The surface this nanobody covers is a stretch of β-strands and adjoining loops on a fungal Trm112p-domain-containing protein. Small hydrophobic side chains lie exposed along the strands next to a glutamate, and several lysines are scattered around them. The binder meets this patch with all three CDRs and part of its framework.

Target sequence: MRLLTHNLLQCHVKKCTTNNFPLNFAKVMTVEDREVEFHPQFIERMIPRLDFDALKAAMNQLNIMEEIPFDLNKEIESYTEDELKLLHGILMQKEIIDGEMVCKNCGHVYPIKDGIPNMLLEEDEVK

Starting binder: QVQLVESGGALVQPGGSLRLSCAASGRTDGPYSSRWYRQAPGKEREWVAYISSDGSTTLYEDSVKGRFTISRDDARNTVYLQMNSLKPEDTAVYYCAALFYYSDGSETYWGQGTQVTVSS

Co-folded model of the target and the binder:
Amino acid sequence: MRLLTHNLLQCHVKKCTTNNFPLNFAKVMTVEDREVEFHPQFIERMIPRLDFDALKAAMNQLNIMEEIPFDLNKEIESYTEDELKLLHGILMQKEIIDGEMVCKNCGHVYPIKDGIPNMLLEEDEVK
Amino acid sequence: QVQLVESGGALVQPGGSLRLSCAASGRTDGPYSSRWYRQAPGKEREWVAYISSDGSTTLYEDSVKGRFTISRDDARNTVYLQMNSLKPEDTAVYYCAALFYYSDGSETYWGQGTQVTVSS
């Protein structure tokens, strides 16, 4: 799972409507760096859609804060190409392979296996 | 099948402490993460705490941070909730849930609950 995907995910539990974003990385066993083609215009278009507080929380939970050594909270025109490349590295090239995410509101656990988060709603059928 | 049984619920005074236990039995030979929930009368069930399968990560709902501690004893297949500085608003039925990992998927199991009452 990519961090761009994480920044767009909220809890899928039907009654979970507040404090359901972002999902907390509670356990991350495997993270990989994968080569992905850099498209600066794509990154520029995504910046106004990102929640940077959620991205920073995820980066802190993954212990990768040092990979972004600049302020994310600035005007899009202020980003250099090198800064866009670093942001591309975080959003697109960091892959969470195995782990768990937890909703901080309802406590629902979303396992990640082989880079795929299980977002299915079996949890609506409480056992 | 896994059965979860909560215990340790009691009546205590404000400022008191309790320790809840969630014992797992049955098919307990796989890794599992565990959670505590609570439900007060007439209210929705709310999440309280989480512990990862290896115990390395714990998470807490904001109103219990610094007062409650989740822990595990894998030798006993038991998860604990240490509750300190208890308040009347902590009065609820407390439920444990565990997510067990199997070779062909995962499954969540729930306990039947234990009553905690905090009153002066």

The structures here are computed, and every effect on binding is a judgement drawn from the predicted interface rather than a measurement. Numbering runs sequentially along each chain, not by an antibody scheme. Each round makes one or more swaps in the parent sequence, meaning the best design so far.

## Round 1: Arg35→Leu

With Arg35→Leu, the binder is predicted to bind the target less tightly. In the parent sequence, this CDR1 arginine lies against the target's Val109 and hydrogen-bonds to the backbone of Gly107. The leucine variant cannot be placed with confidence. Leucine is hydrophobic enough to suit a valine, so what it lacks is probably arginine's reach or polar tip. Arg35 stays.

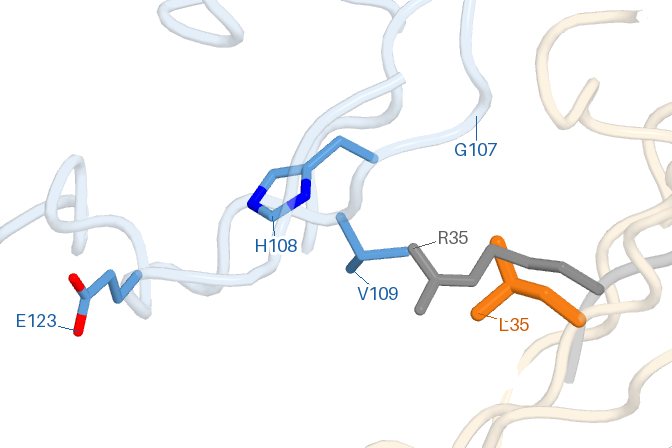
Arg35→Leu, with the old side chain in gray, the new one in orange, and target residues Gly107, His108, Val109 and Glu123 in blue. In every panel, a dashed line is a polar contact in that particular model; the text counts only contacts that most of the models share.

## Round 2: Ser106→Thr

According to the prediction, Ser106→Thr makes the binder no better or worse at holding the target. Serine at this CDR3 position only grazes the target's Pro111, while threonine, with its extra methyl group, rests against the ring. That added contact seems too small to matter here, and the parent sequence keeps serine.

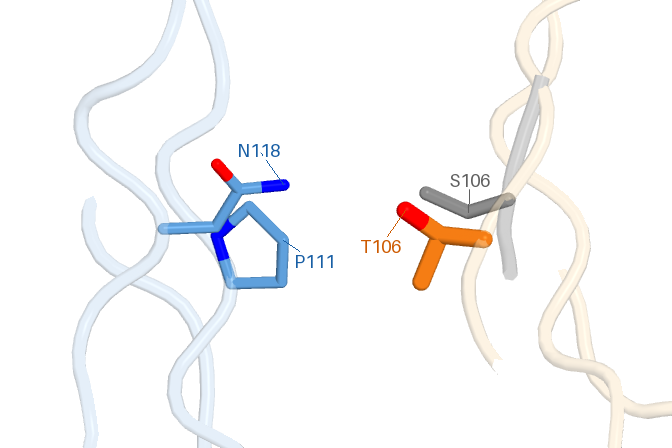
Ser106→Thr beside the target's Pro111 and Asn118.

## Round 3: Tyr101→His

For this binder, Tyr101→His is predicted to help binding. The CDR3 tyrosine hydrogen-bonds to the target's Glu100 and leans on both Glu100 and Pro111. Histidine keeps the hydrogen bond but settles against the target's Met29 instead, which suggests that a smaller polar ring fits this spot better.

Elsewhere on the binder, Asp54 now presses against the target's Lys27 while Ser52 eases off it, and Arg35 loses its hydrogen bond to Gly107. His101 joins the parent sequence.

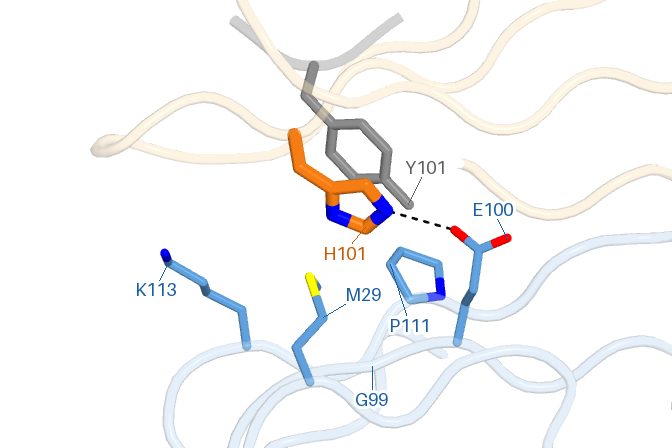
Tyr101→His among target residues Met29, Gly99, Glu100, Pro111 and Lys113.

## Round 4: Ser52→Gly

It would seem that Ser52→Gly leaves predicted affinity for the target lower. Ser52, in CDR2, now only brushes the target's Ala26 and Lys27, so lost contacts hardly explain why the glycine variant has no reliable placement. One possibility is that glycine loosens the loop carrying the binder's Asp54. The swap is dropped.

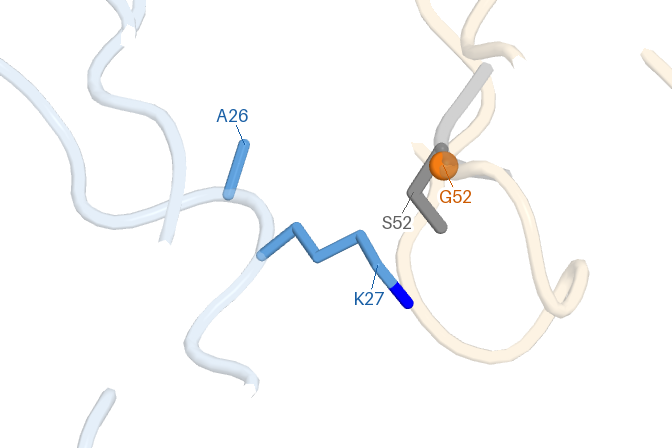
Ser52→Gly near the target's Ala26 and Lys27.

## Round 5: Ser52→Pro

With Ser52→Pro, the modelled binder appears to bind the target about as tightly as before. Proline makes fuller contact with the target's Lys27, but the binder's Thr57 loses both its packing and its backbone hydrogen bond with Ala26. Gain and loss may cancel. Taken with the glycine result, this hints that the loop tolerates stiffening better than loosening. Ser52 is retained.

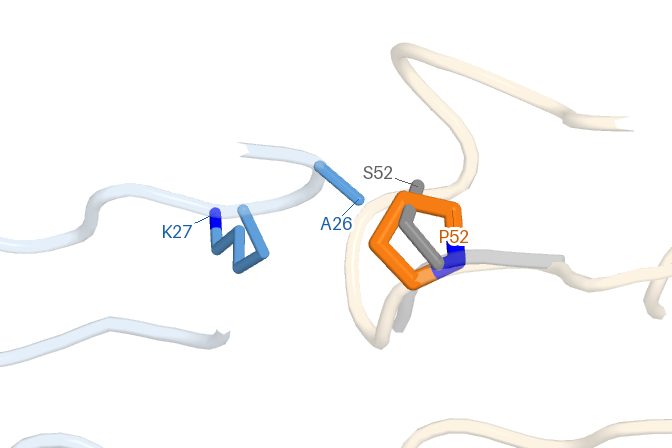
Ser52→Pro near the target's Ala26 and Lys27.

## Round 6: Ser33→Pro/Leu59→Thr

According to the prediction, Ser33→Pro/Leu59→Thr makes the binder far worse at holding the target. Ser33 in CDR1 hydrogen-bonds to the target's Glu100, and Leu59 in CDR2 covers Val102. No trustworthy complex emerges for the variant. Proline has no hydroxyl to offer the glutamate, and threonine gives the valine less hydrophobic surface, so either swap could be responsible. Neither is kept.

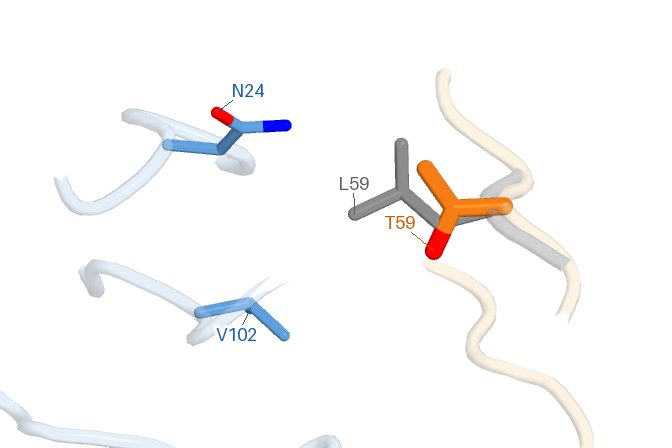
Leu59→Thr by the target's Asn24 and Val102, with the variant laid onto the earlier design's pose.

## Round 7: Tyr50→Phe/Ser103→Trp

For this binder, Tyr50→Phe/Ser103→Trp is expected to hinder binding severely. Tyr50 in CDR2 spreads its ring over the target's Ala26, Val102 and Val109 and hydrogen-bonds to Glu100, while Ser103 in CDR3 just reaches Lys113. How the variant would sit is uncertain. Phenylalanine removes the bonding hydroxyl and tryptophan adds considerable bulk, but their effects cannot be separated. The parent sequence is unchanged.

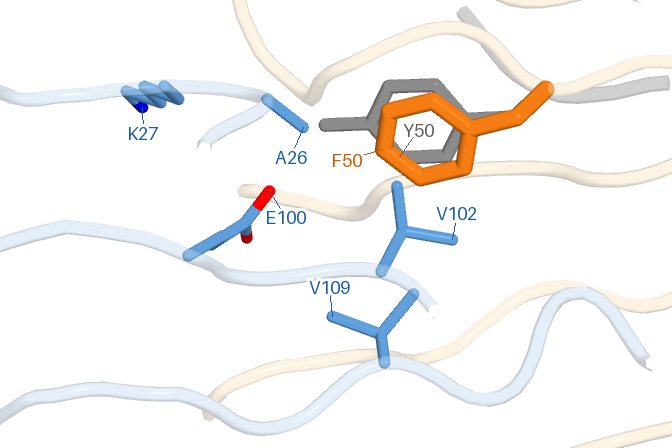
Tyr50→Phe with target residues Ala26, Lys27, Glu100, Val102 and Val109.

## Round 8: His101→Lys

It would seem that His101→Lys leaves computed affinity much lower. On paper, a lysine near the target's Glu100 could form a salt bridge, yet the prediction finds no convincing arrangement. Tyrosine and histidine both present their hydrogen-bonding group on a rigid ring that also packs against the target. That shape probably matters more here than a positive charge, and His101 stays.

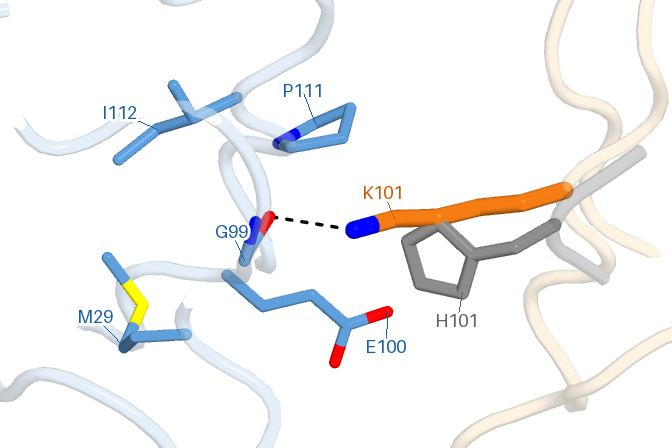
His101→Lys among the target's Met29, Gly99, Glu100, Pro111 and Ile112.

## Round 9: Thr57→Phe

With Thr57→Phe, the binder is predicted to bind the target more tightly. The CDR2 threonine touches the target's Ala26 and hydrogen-bonds to its backbone. Phenylalanine gives up that bond and lies across both Asn24 and Ala26. A broad ring covering the strand is plausibly worth more than a hydrogen bond that water can replace.

The binder's Trp47 also picks up contact with the target's Asn105, as Leu59 does with Lys104, while Tyr37 in the framework loses its bond to the Gly107 backbone. Phe57 is carried forward.

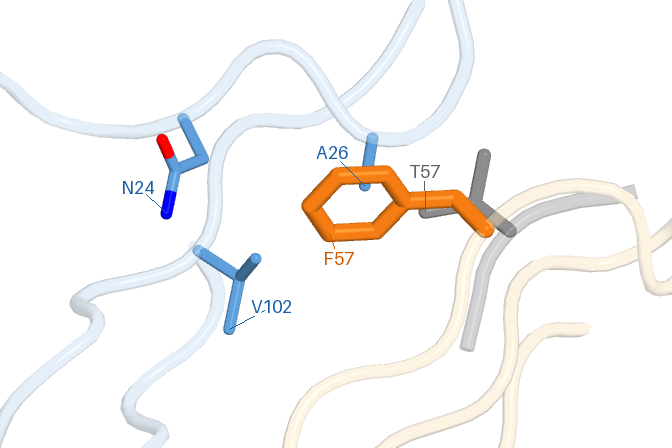
Thr57→Phe beside target residues Asn24, Ala26 and Val102.

## Round 10: Leu99→Arg

According to the prediction, Leu99→Arg makes the binder much worse at holding the target. Leu99 in CDR3 sits against the target's Val109 and Pro111, both nonpolar. The arginine variant has no dependable pose, but a likely difficulty is fitting a long, charged side chain into that hydrophobic spot. Leucine remains in the parent sequence.

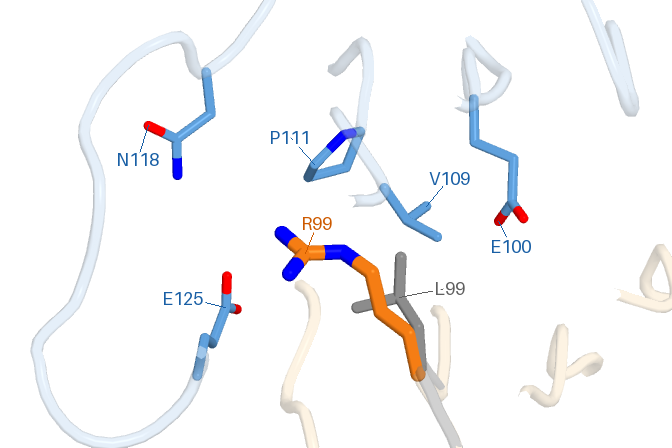
Leu99→Arg overlaid on the earlier design's pose, near the target's Glu100, Val109, Pro111, Asn118 and Glu125.

## Round 11: Asp54→Leu

For this binder, Asp54→Leu is computed to hinder binding badly. The CDR2 aspartate lies along the target's Lys27 and forms a salt bridge with it. Leucine has a similar branched shape without the charge, and with it the binding geometry becomes uncertain. This points to the charge pair as the valuable part of the contact, and Asp54 is kept.

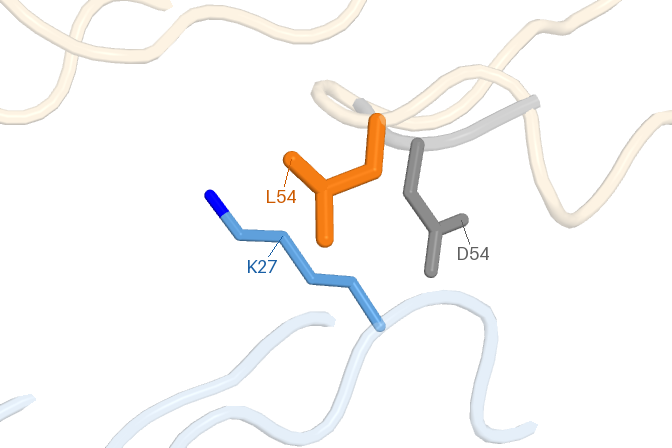
Asp54→Leu next to the target's Lys27.

## Round 12: Phe57→Ile

It would seem that Phe57→Ile leaves predicted affinity far lower. The ring that covers the target's Asn24 and Ala26 is gone, and the variant cannot be positioned reliably. Isoleucine offers neither phenylalanine's flat face nor the hydroxyl that threonine uses, so hydrophobicity alone is apparently not enough here. The parent sequence keeps Phe57.

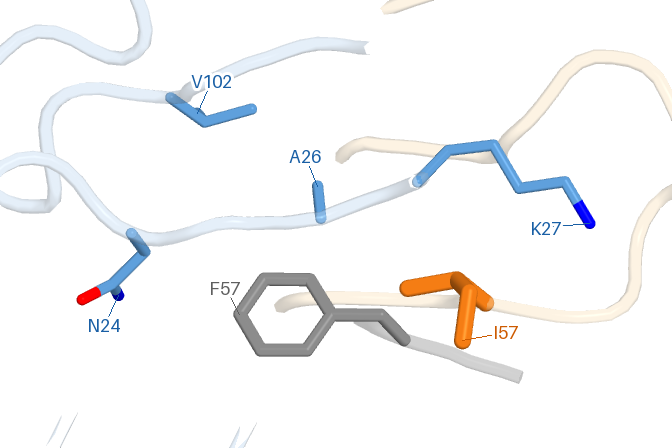
Phe57→Ile with target residues Asn24, Ala26, Lys27 and Val102.

## Round 13: Ser33→Leu/Ser53→Met

With Ser33→Leu/Ser53→Met, the binder is expected to bind the target far less tightly. Ser33 hydrogen-bonds to the target's Glu100, whereas Ser53 in CDR2 scarcely meets Lys27. The variant's own contacts are too uncertain to read. A greasy leucine facing a carboxylate is a reasonable suspect, especially as round 6 also removes this serine, but both results involve a second swap. Both serines stay.

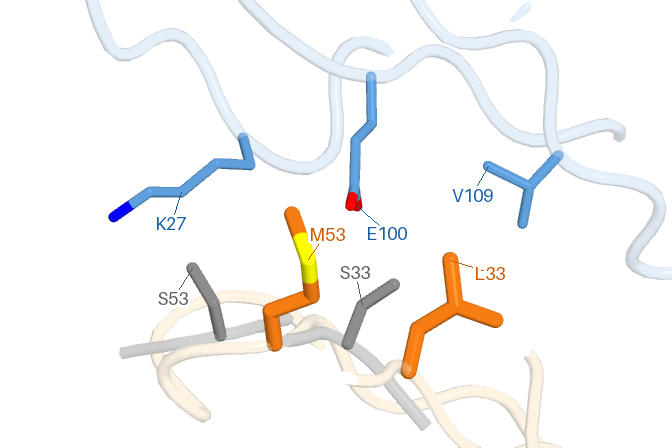
Ser33→Leu/Ser53→Met near the target's Lys27, Glu100 and Val109.

## Round 14: Gly105→Ser/Ser106→Thr

According to the prediction, Gly105→Ser/Ser106→Thr makes the binder better at holding the target. The contacts do not show why: before and after, CDR3 position 105 skims the target's Lys113 and position 106 rests on Pro111. The pair may steady the loop, since both swaps restrict backbone freedom. Ser106→Thr alone is neutral in round 2, but that is on a different parent sequence, so Ser105 cannot simply take the credit. The two go forward together.

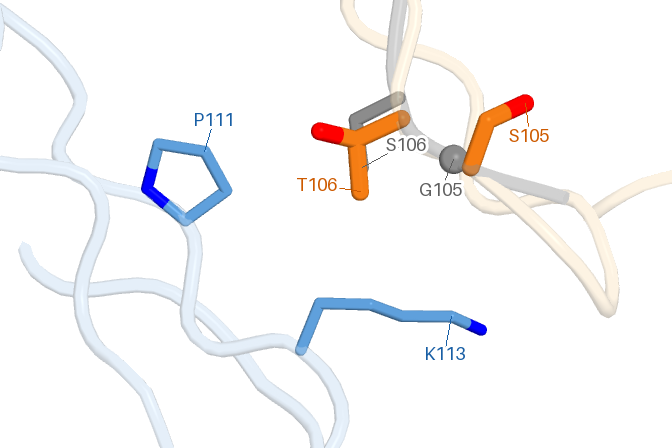
Gly105→Ser/Ser106→Thr beside the target's Pro111 and Lys113.

## Round 15: Tyr102→Gln

For this binder, Tyr102→Gln is predicted to hinder binding greatly. Tyr102 in CDR3 is tied to the target's Lys113 by a backbone hydrogen bond, which glutamine could in principle make too. The contacts therefore do not explain why the variant lacks a credible pose. Perhaps the ring supports the shape of CDR3 itself. Tyr102 is retained.

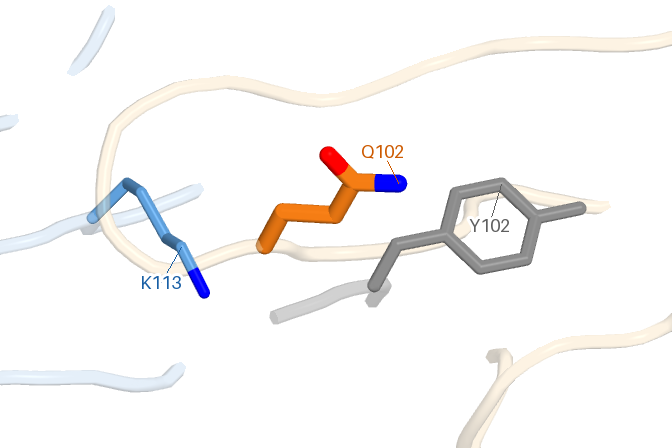
Tyr102→Gln by the target's Lys113, with the variant superposed on the earlier design's pose.

## Round 16: Pro31→Tyr/Thr106→Met

It would seem that Pro31→Tyr/Thr106→Met leaves modelled affinity lower. In CDR1, tyrosine contacts the target's Met29 as proline does, and in CDR3, methionine keeps Pro111 while extending to Lys113. Meanwhile the binder's His101 shifts its packing from Met29 to Glu100. The larger tyrosine may be crowding the histidine, or either swap may cost loop rigidity, and this variant cannot tell those apart. Both are dropped.

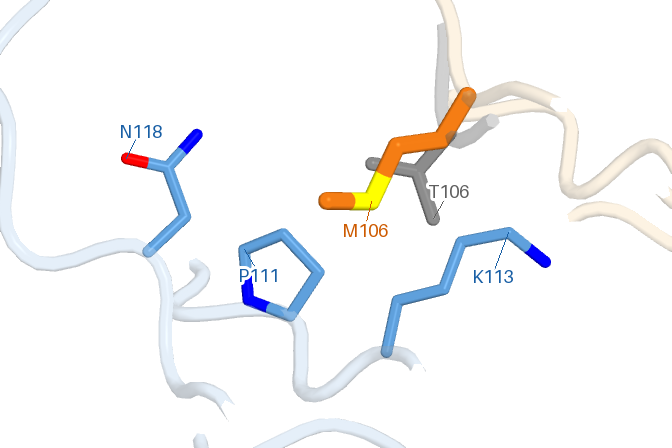
Thr106→Met with target residues Pro111, Lys113 and Asn118.

## Round 17: Ser103→Arg

With Ser103→Arg, the binder is predicted to bind the target about as tightly as the parent sequence. By now Ser103 has a backbone hydrogen bond to the target's Lys113, and arginine preserves it. The longer side chain adds no contact and presumably finds room in solvent. Serine stays.

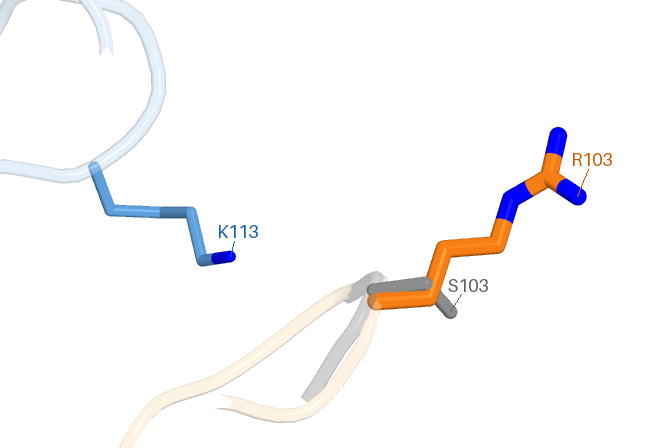
Ser103→Arg next to the target's Lys113.

## Round 18: Tyr50→Arg

According to the prediction, Tyr50→Arg makes the binder far worse at holding the target. Tyrosine covers the target's Ala26, Val102 and Val109 while bonding to Glu100, and without it no confident complex is found. Arginine could conceivably pair with the glutamate, but it is probably a poor substitute for an aromatic ring over those nonpolar residues. Tyr50 is kept.

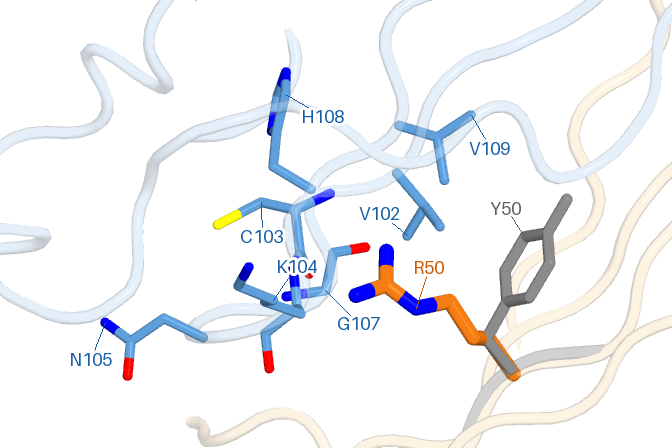
Tyr50→Arg laid onto the earlier design's pose, near target residues including Val102, Lys104, Gly107 and Val109.

## What this target wants from a binder

The best design of the series carries Thr57→Phe/Tyr101→His/Gly105→Ser/Ser106→Thr. It is predicted to bind far better than the starting binder, though confidence in its modelled interface is only moderate.

Final binder: QVQLVESGGALVQPGGSLRLSCAASGRTDGPYSSRWYRQAPGKEREWVAYISSDGSFTLYEDSVKGRFTISRDDARNTVYLQMNSLKPEDTAVYYCAALFHYSDSTETYWGQGTQVTVSS

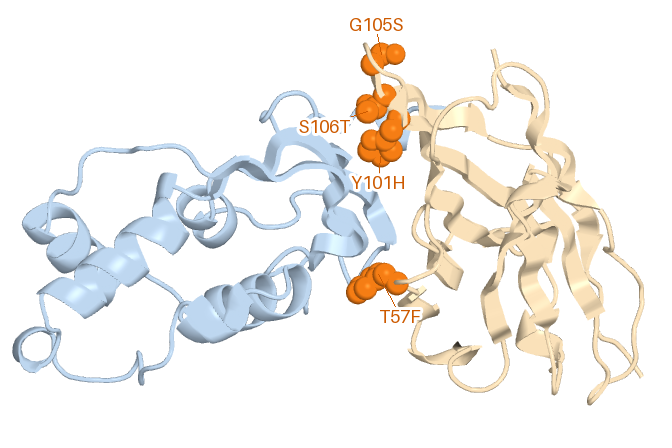
The whole final complex, with the target in pale blue, the binder in pale orange, and side chains that differ from the start as orange spheres.

The predictions favor a binder that covers the target's hydrophobic strand surface while giving Glu100 hydrogen-bond partners. The binder's Tyr50 does both jobs, and His101 adds a compact ring that bonds to the glutamate and touches Met29 and Gly99. Nonpolar Leu99 suits the target's Val109 and Pro111, and the long Arg35 is preferred to leucine beside Val109. A small hydroxyl at binder position 33 and a leucine at 59 also look worth keeping, although neither is tested alone.

Around that core, the predictions favor an aromatic face at binder position 57 over the target's Asn24 and Ala26, and an acid at 54 to pair with Lys27. In CDR3 they favor tyrosine at 102 and the Ser105/Thr106 pair, possibly for the sake of loop shape. There is some latitude for proline at 52 and arginine at 103.

The swaps to avoid, on these predictions, are long cations at binder positions 50, 99 and 101, however inviting the target's glutamate looks, along with glycine at 52 and plain aliphatic side chains in place of the acid at 54 or the ring at 57.